Substitutions in a nanobody against an Lrp/AsnC family transcriptional regulator

The target is an Lrp/AsnC family transcriptional regulator: MADEITEFEAKLLKWLVKSDFHIQPWSTKDAAKAFKVSEDEVYDAVAALTKKAPEQIQIFYKDGNVHIAADK

The starting nanobody, numbered sequentially along its chain, is: EVQLVESGGGLVQPGRSLTLSCAASGFDFKFSPMGWYRQAPGKQRELVAAIFLAMELYADSVKGRFTISRDNAKNSIYLQMNSLRPEDTALYYCAKLTDYYPGSVSVETVDYWGQGTQVTVSS

This is the structural model for those sequences.
């Protein structure tokens, strides 16, 4: 059985699909504020999505910044 | 100040296992891509494995034998080396990377190097 995406992970993925974080740097603090969760919860969700939804989310690191590209 | 301190190297027989550790400090560890590199005598330093978030990359020569992992609570990365061969003999370096792209790895994207820990695989 595959691990299911949590409610928060699904909300975060939907938000990422509509965002331009593939161009603009990701901010864990801004995401935590937007969803009223802790930065650790955001980190855990982003990391989990790289395993649970690898075809919908791509994360790269450039010049000290995290960039996230998400598709549908 | 960024510091990377490797440990766990040593002399082991072929076919045995060894675990390397790297303690990191001075930067935002859990959102930084990290890697293990190695340099054998007379050769160029080469990537062994890299990790960013939960994403892992491996050199073809170590796939299936080596596993990179991280412990964010201890600001540490590890390299589990199984089925060691004499050609794995090298100085192993912990590294903080400047860039991480899924499916792409480059030696020239290293920001900071550790001092290295020697691994020798010999009968």
């Amino acid at each position: 059985m595959a691990d299911e995406i949590t409610e928060f992970e699904a909300k975060l993925l939907k938000w990422l699909v509509k965002s331009d974080f593939h161009i603009q740097p990701w901010s864990t603090k801004d995401a935590a504020k937007a969803f009223k969760v802790s930065e650790d919860e955001v980190y855990d969700a982003v990391a989990a999505l790289t395993k649970k939804a690898p075809e919908q989310i791509q994360i790269f690191y450039k010049d000290g910044n995290v960039h996230i590209a998400a598709d549908k | 100040e960024v510091q990377l301190v490797e440990s766990g190297g040593g002399l082991v027989q072929p076919g045995r296992s060894l675990t390397l550790s790297c303690a990191a400090s001075g930067f935002d560890f859990k959102f930084s891509p990290m890697g293990w590199y190695r340099q054998a005598p007379g050769k160029q330093r080469e990537l062994v494995a890299a990790i960013f978030l939960a994403m892992e990359l491996y050199a073809d020569s170590v796939k299936g034998r080596f596993t990179i992992s991280r412990d964010n609570a201890k600001n540490s990365i590890y390299l589990q080396m199984n089925s060691l061969r004499p050609e794995d003999t090298a100085l192993y370096y912990c590294a903080k990377l400047t860039d991480y792209y899924p499916g792409s790895v480059s030696v020239e994207t290293v920001d900071y190097w550790g001092q290295g820990t020697q691994v020798t695989v010999s009968s």

All structures here are computer models, and every effect on binding is predicted from them rather than measured.

Step 1. The binder's Lys30, in CDR1, forms a salt bridge with target Asp40 and rests against target Tyr43, while its Tyr100, in CDR3, shares a backbone hydrogen bond with target Tyr61. What happens with arginine in place of Lys30 and phenylalanine in place of Tyr100?

Prediction: Predicted binding is essentially unchanged, and the starting design remains the parent sequence on which substitutions are made. Both new residues keep the old contacts, probably because arginine preserves the positive charge and a backbone bond does not need the tyrosine hydroxyl.

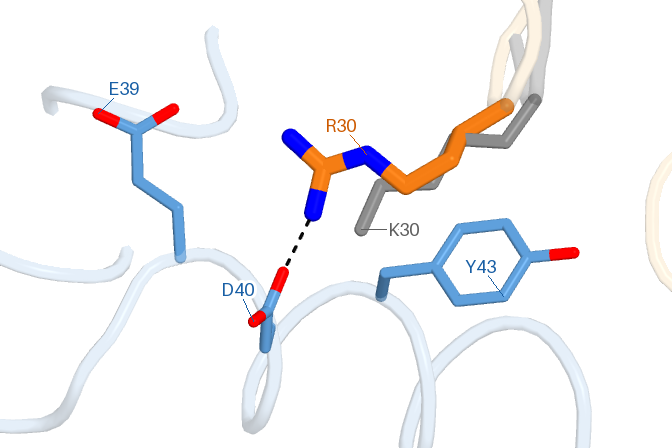
Arginine (orange) in place of Lys30 (gray), with target Glu39, Asp40 and Tyr43 (blue). Each close-up shows one of several predicted models, with close polar atoms joined by dashes; the discussion ignores those that don't recur across predictions.

Step 2. Binder Phe31, in CDR1, contacts target Thr28, Tyr43 and Val66, and binder Phe52, in CDR2, lies against target Ile59, Phe60, Tyr61 and Val66. How does the design fare with arginine in place of Phe31 and tyrosine in place of Phe52?

Prediction: It scores below the parent sequence and cannot be placed reliably on the target. Adding a charge and a hydroxyl to largely hydrophobic contacts may be costly, though either substitution could be responsible.

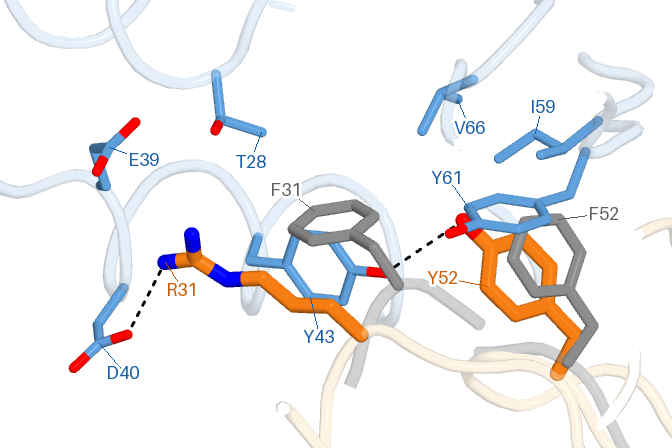
Arginine in place of Phe31 and tyrosine in place of Phe52, with target residues including Tyr43, Ile59, Tyr61 and Val66.

Step 3. In CDR1, binder Pro33 sits against Tyr61, on a target strand. What is the effect of isoleucine in place of Pro33?

Prediction: Predicted affinity falls, and the binding geometry becomes uncertain. Proline's compact ring may fit the aromatic side chain, or shape the loop, in a way that isoleucine cannot.

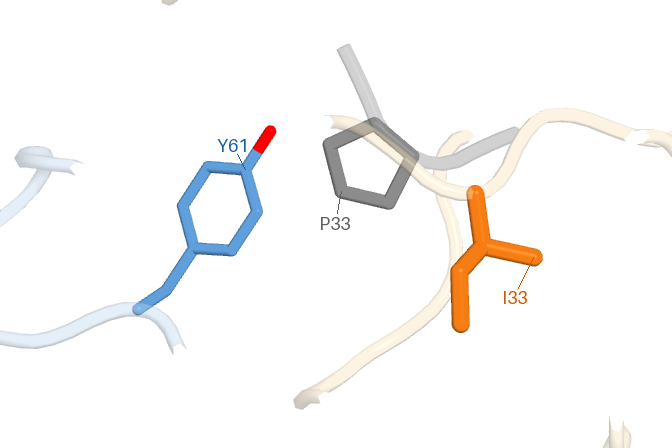
Isoleucine in place of Pro33, with target Tyr61.

Step 4. Binder Pro33 touches target Tyr61, and binder Ala54, in CDR2, touches Lys51 on a target helix. What follows from methionine in place of Pro33 and aspartate in place of Ala54?

Prediction: The pair is predicted to be harmful. Aspartate could in principle pair with the lysine, but no dependable structure emerges to show this. Losing the proline is a plausible cause, although the two effects are not separated.

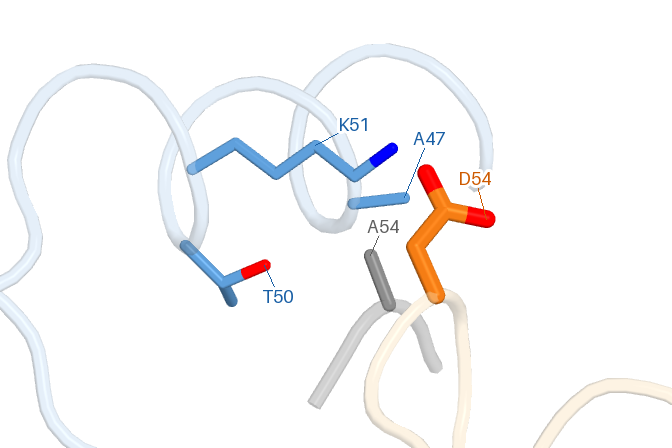
Aspartate in place of Ala54, with target Ala47, Thr50 and Lys51.

Step 5. What about threonine in place of Pro33, at the same contact with target Tyr61?

Prediction: Predicted binding is reduced, again without a trustworthy arrangement of the two proteins. Threonine and isoleucine both branch close to the backbone, a shape that may fit poorly here.

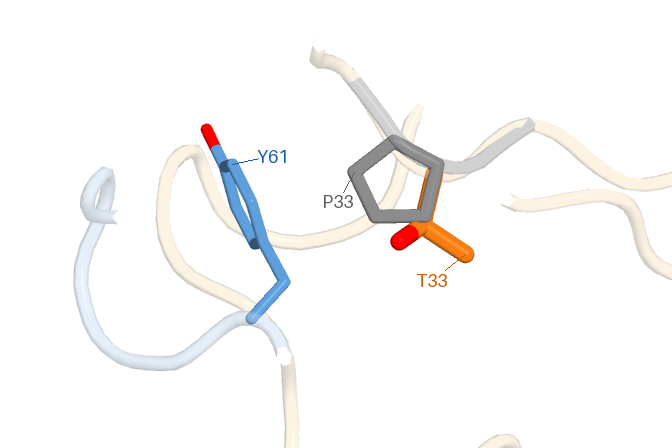
Threonine in place of Pro33, laid onto the earlier design's pose, with target Tyr61.

Step 6. Binder Thr98, in CDR3, makes a backbone-to-backbone hydrogen bond with Asp63 in a target loop. What does leucine in place of Thr98 do?

Prediction: It is predicted to be harmless, but is not kept. Leucine only grazes target residues Tyr61 through Gly64, and the original bond disappears. Binder Asp99 gains a hydrogen bond to the backbone of target Asp63, which may compensate.

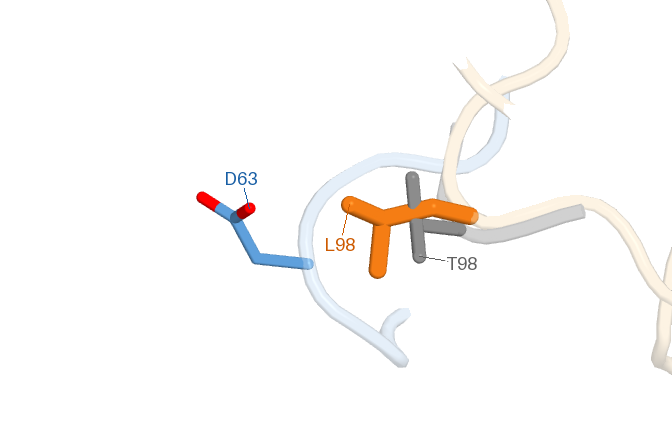
Leucine in place of Thr98, with target Asp63.

Step 7. Binder Phe31 meets target Thr28, Tyr43 and Val66, and binder Pro33 meets target Tyr61. What results from methionine in place of Phe31 and alanine in place of Pro33?

Prediction: The variant scores about level with the parent sequence, which stays as it is. Methionine retains target Tyr43 and Val66, alanine still reaches target Tyr61, and binder Thr98 gains a backbone bond with target Gly64. In this combination, a flexible hydrophobic residue and a small one seem adequate stand-ins.

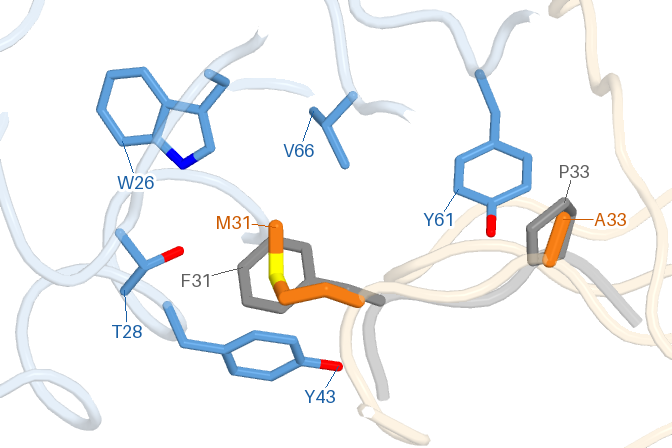
Methionine in place of Phe31 and alanine in place of Pro33, with target Trp26, Thr28, Tyr43, Tyr61 and Val66.

Step 8. How does the design respond to tryptophan in place of Phe31, whose ring lies among target Thr28, Tyr43 and Val66?

Prediction: Predicted affinity rises sharply, and this variant becomes the parent sequence. Tryptophan keeps all three contacts and adds target Trp26 and Val46, while binder Pro102 gains contact with target Phe60. The larger ring system probably fills this hydrophobic patch more completely than phenylalanine or methionine.

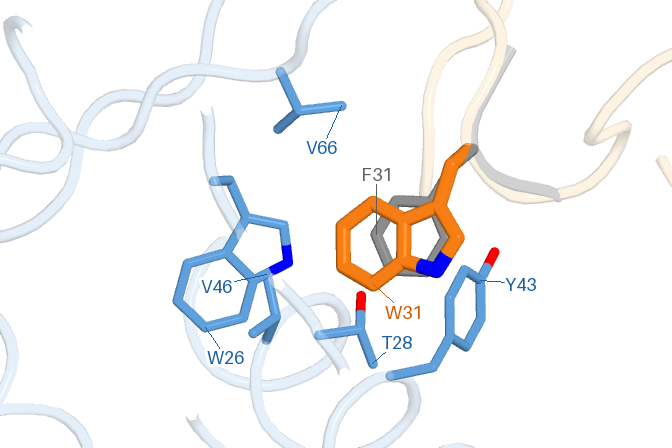
Tryptophan in place of Phe31, with target Trp26, Thr28, Tyr43, Val46 and Val66.

Step 9. Binder Ser32, in CDR1, only brushes target Tyr61, and binder Gly103, in CDR3, has no consistent partner on the target. What happens with tyrosine in place of Ser32 and alanine in place of Gly103?

Prediction: Together they are predicted to diminish binding greatly. The tyrosine lies against target Tyr61 and hydrogen-bonds to the backbone of target Gly64, while binder Phe52 loses target Phe60 and Val66. These contacts do not clearly explain so large a drop; crowding or loop strain is possible.

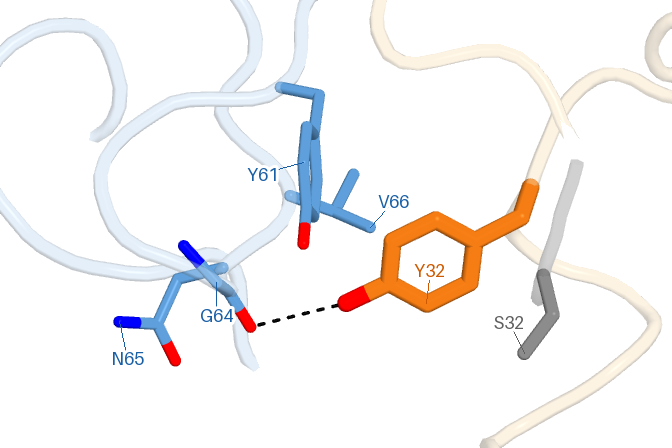
Tyrosine in place of Ser32, with target Tyr61, Gly64, Asn65 and Val66.

Step 10. Binder Pro102, in CDR3, rests on target Ile59 and Phe60. What is the effect of glutamine in place of Pro102?

Prediction: Predicted affinity holds roughly steady, and the parent sequence keeps its proline. Glutamine trades those contacts for a hydrogen bond to the backbone of target Ile59, apparently an even exchange.

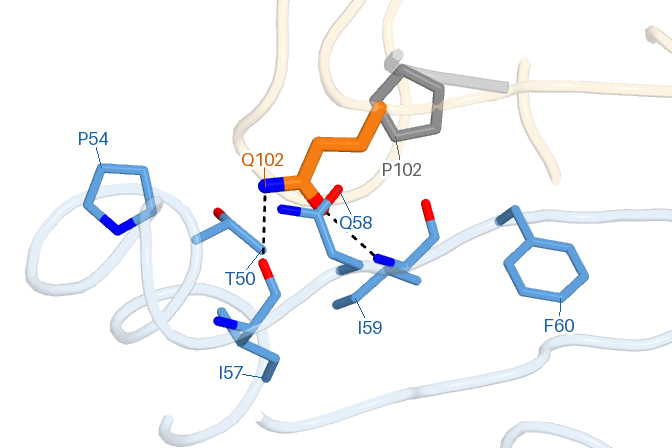
Glutamine in place of Pro102, with target residues including Gln58, Ile59 and Phe60.

Step 11. Binder Phe52 and Pro102 both touch target Ile59 and Phe60, and Phe52 also reaches target Tyr61 and Val66. What comes of tyrosine in place of Phe52 and arginine in place of Pro102?

Prediction: The variant scores far below the parent sequence, and the binder shifts position. Arginine contacts target Glu55, shares a backbone bond with target Ile57 and forms a salt bridge with target Asp71. Although other contacts also form, binder Tyr52 has no lasting partner, binder Lys30 loses its salt bridge, and binder Leu53 leaves target Ile59. The hydroxyl may be unwelcome on this surface, consistent with step 2, or arginine may draw the binder out of place.

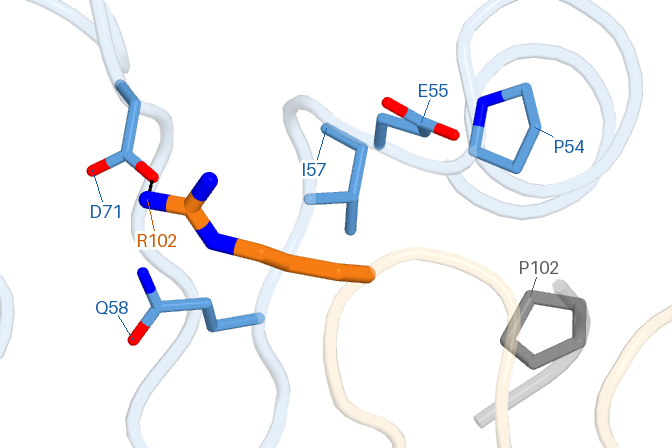
Arginine in place of Pro102, with the old binder laid onto the new pose and target residues including Glu55, Ile57 and Asp71.

Step 12. In CDR3, binder Leu97 skims target Tyr61, while binder Pro102 contacts target Ile59 and Phe60. What do isoleucine in place of Leu97 and alanine in place of Pro102 do?

Prediction: Predicted binding is about the same, and neither is adopted. Isoleucine stays marginal and alanine makes no stable contact, suggesting that the proline's contacts are dispensable.

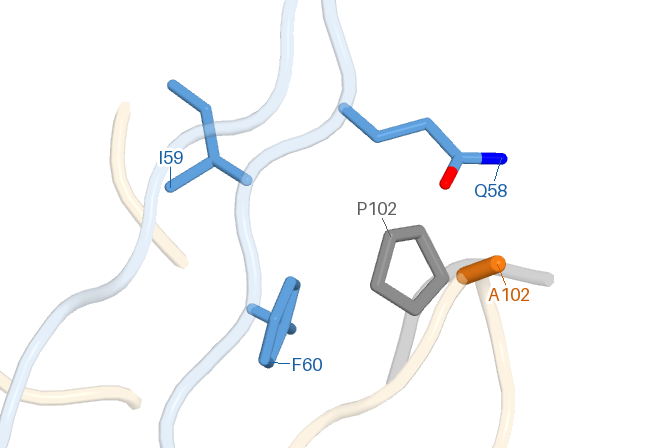
Alanine in place of Pro102, with target Gln58, Ile59 and Phe60.

Step 13. What happens when the only substitution is isoleucine in place of Leu97, at the fringe of target Tyr61?

Prediction: It is predicted to be harmless, and the parent sequence stands. Isoleucine scarcely reaches target Tyr61, and binder Pro102 loses target Ile59. Exchanging similar side chains at the edge of the interface probably matters little.

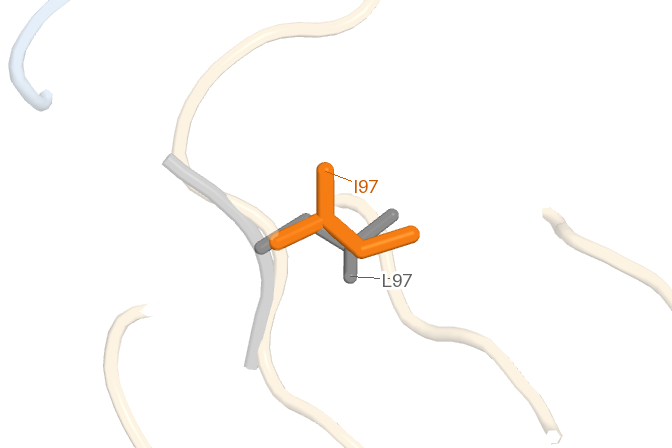
Isoleucine in place of Leu97, with no target residue near enough to draw.

Step 14. Binder Leu97 lightly touches target Tyr61, and binder Asp99, also in CDR3, lies near target Asp63, another negative residue. How does the design fare with phenylalanine in place of Leu97 and valine in place of Asp99?

Prediction: The pair is predicted to boost binding, and both join Trp31 in the parent sequence. Phenylalanine only grazes target Tyr61, as valine does target Tyr61 and Lys62. Binder Phe52 even loses target Phe60 and Val66, and binder Pro102 loses target Ile59. Relief of charge repulsion is a likely reason for the gain, but neither substitution is tested alone.

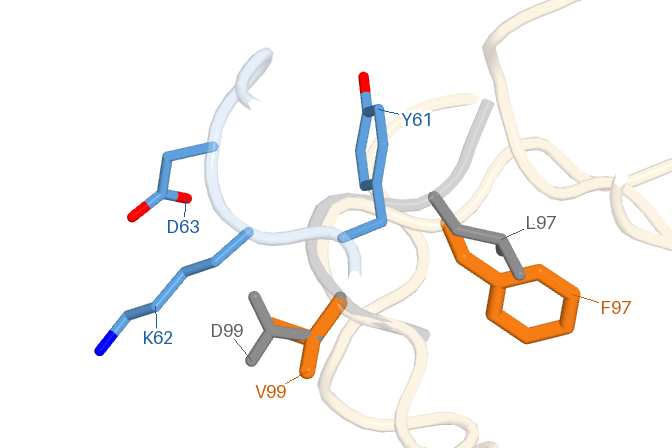
Valine in place of Asp99 and phenylalanine in place of Leu97, with target Tyr61, Lys62 and Asp63.

Step 15. Binder Pro33 still sits against target Tyr61. What does alanine in place of Pro33 do in this parent sequence?

Prediction: Predicted affinity falls steeply. Alanine makes no persistent contact, binder Met55 loses target Ile59, and binder Pro102 loses target Phe60, although binder Phe52 regains it. Alanine is tolerated alongside Met31 in step 7, so its effect appears to depend on context. Perhaps a loop carrying the bulkier Trp31 relies more on proline's rigidity.

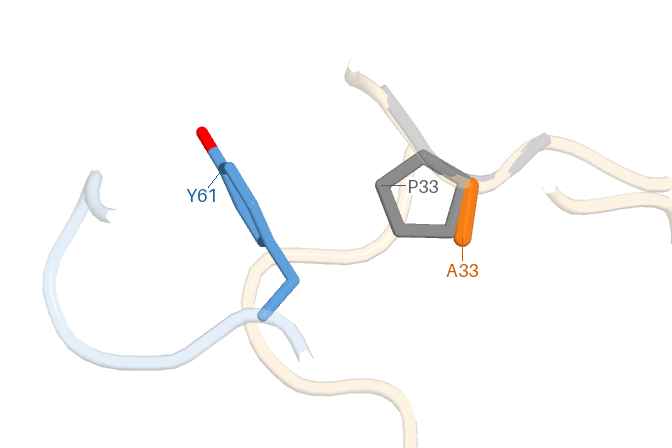
Alanine in place of Pro33, with target Tyr61.

Step 16. Binder Leu53, in CDR2, contacts the target's helical Tyr43 and Ala47 and its strand residue Ile59. What results from methionine in place of Leu53?

Prediction: Predicted binding is reduced. Methionine keeps all three partners and adds target Val46, so the contacts do not account for the loss. Its more flexible chain may cost more to hold in position.

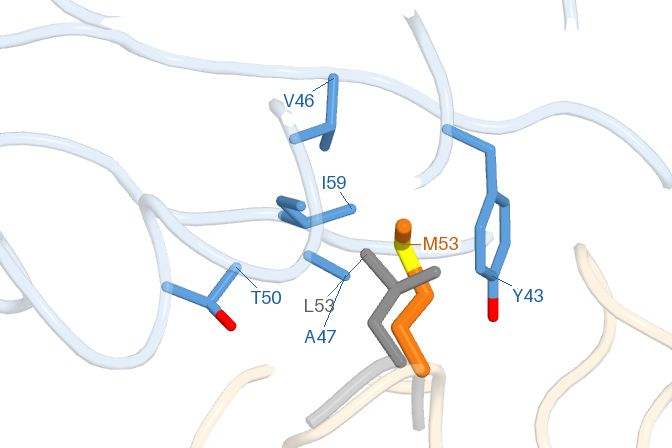
Methionine in place of Leu53, with target Tyr43, Val46, Ala47, Thr50 and Ile59.

Step 17. In CDR2, binder Phe52 now touches target Ile59 and Tyr61, and binder Met55 touches target Thr50 and Ile59. What happens with leucine in place of Phe52 and serine in place of Met55?

Prediction: The variant scores below the parent sequence. Leucine contacts target Ile59 and Phe60 but not Tyr61, and serine hardly reaches target Thr50. Binder Trp31 also loses target Val46, and binder Thr98 loses its backbone bond to target Asp63. The smaller side chains probably cover the hydrophobic surface less well, though their separate shares are unknown.

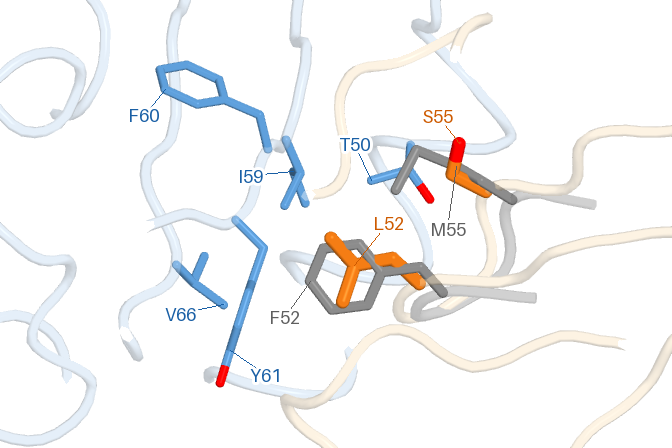
Leucine in place of Phe52 and serine in place of Met55, with target Thr50, Ile59, Phe60, Tyr61 and Val66.

The best design overall has tryptophan in place of Phe31, phenylalanine in place of Leu97 and valine in place of Asp99. Its predicted binding is greatly improved over the start, and its interface is modelled with confidence.

Its sequence is: EVQLVESGGGLVQPGRSLTLSCAASGFDFKWSPMGWYRQAPGKQRELVAAIFLAMELYADSVKGRFTISRDNAKNSIYLQMNSLRPEDTALYYCAKFTVYYPGSVSVETVDYWGQGTQVTVSS

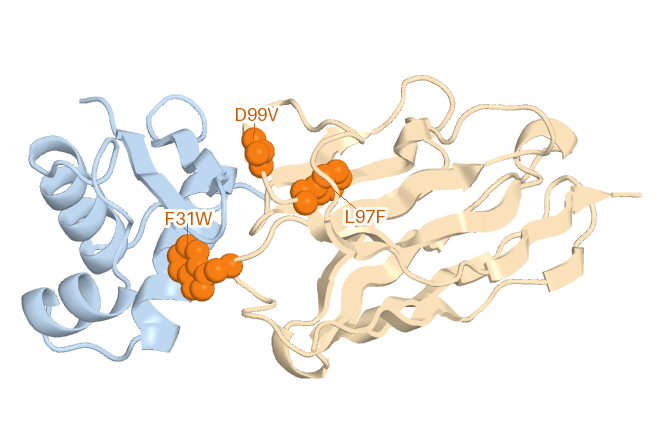
The final complex, with the target pale blue, the binder pale orange and the substituted side chains as orange spheres.

Against this target, the predictions favor a hydrophobic core built from CDR1 and CDR2. Binder position 31 does best with tryptophan, which reaches target Trp26, Tyr43, Val46 and Val66, and position 33 with proline against target Tyr61. The binder's Phe52, Leu53 and Met55 supply nonpolar side chains around target Ile59. At the rim, a positive residue at binder position 30 pairs with target Asp40, and framework Asn72 hydrogen-bonds to target Tyr43. CDR3 contributes backbone bonds from positions 98 and 100, sets Tyr101 against target Phe60, and does better with Phe97 and Val99 together.

The predictions argue against branched residues at binder position 33, methionine at 53 and probably a negative charge near target Asp63. On the weaker evidence of paired substitutions, they also discourage a charge at 31, bulk at 32, and more polar or smaller side chains at 52 and 55.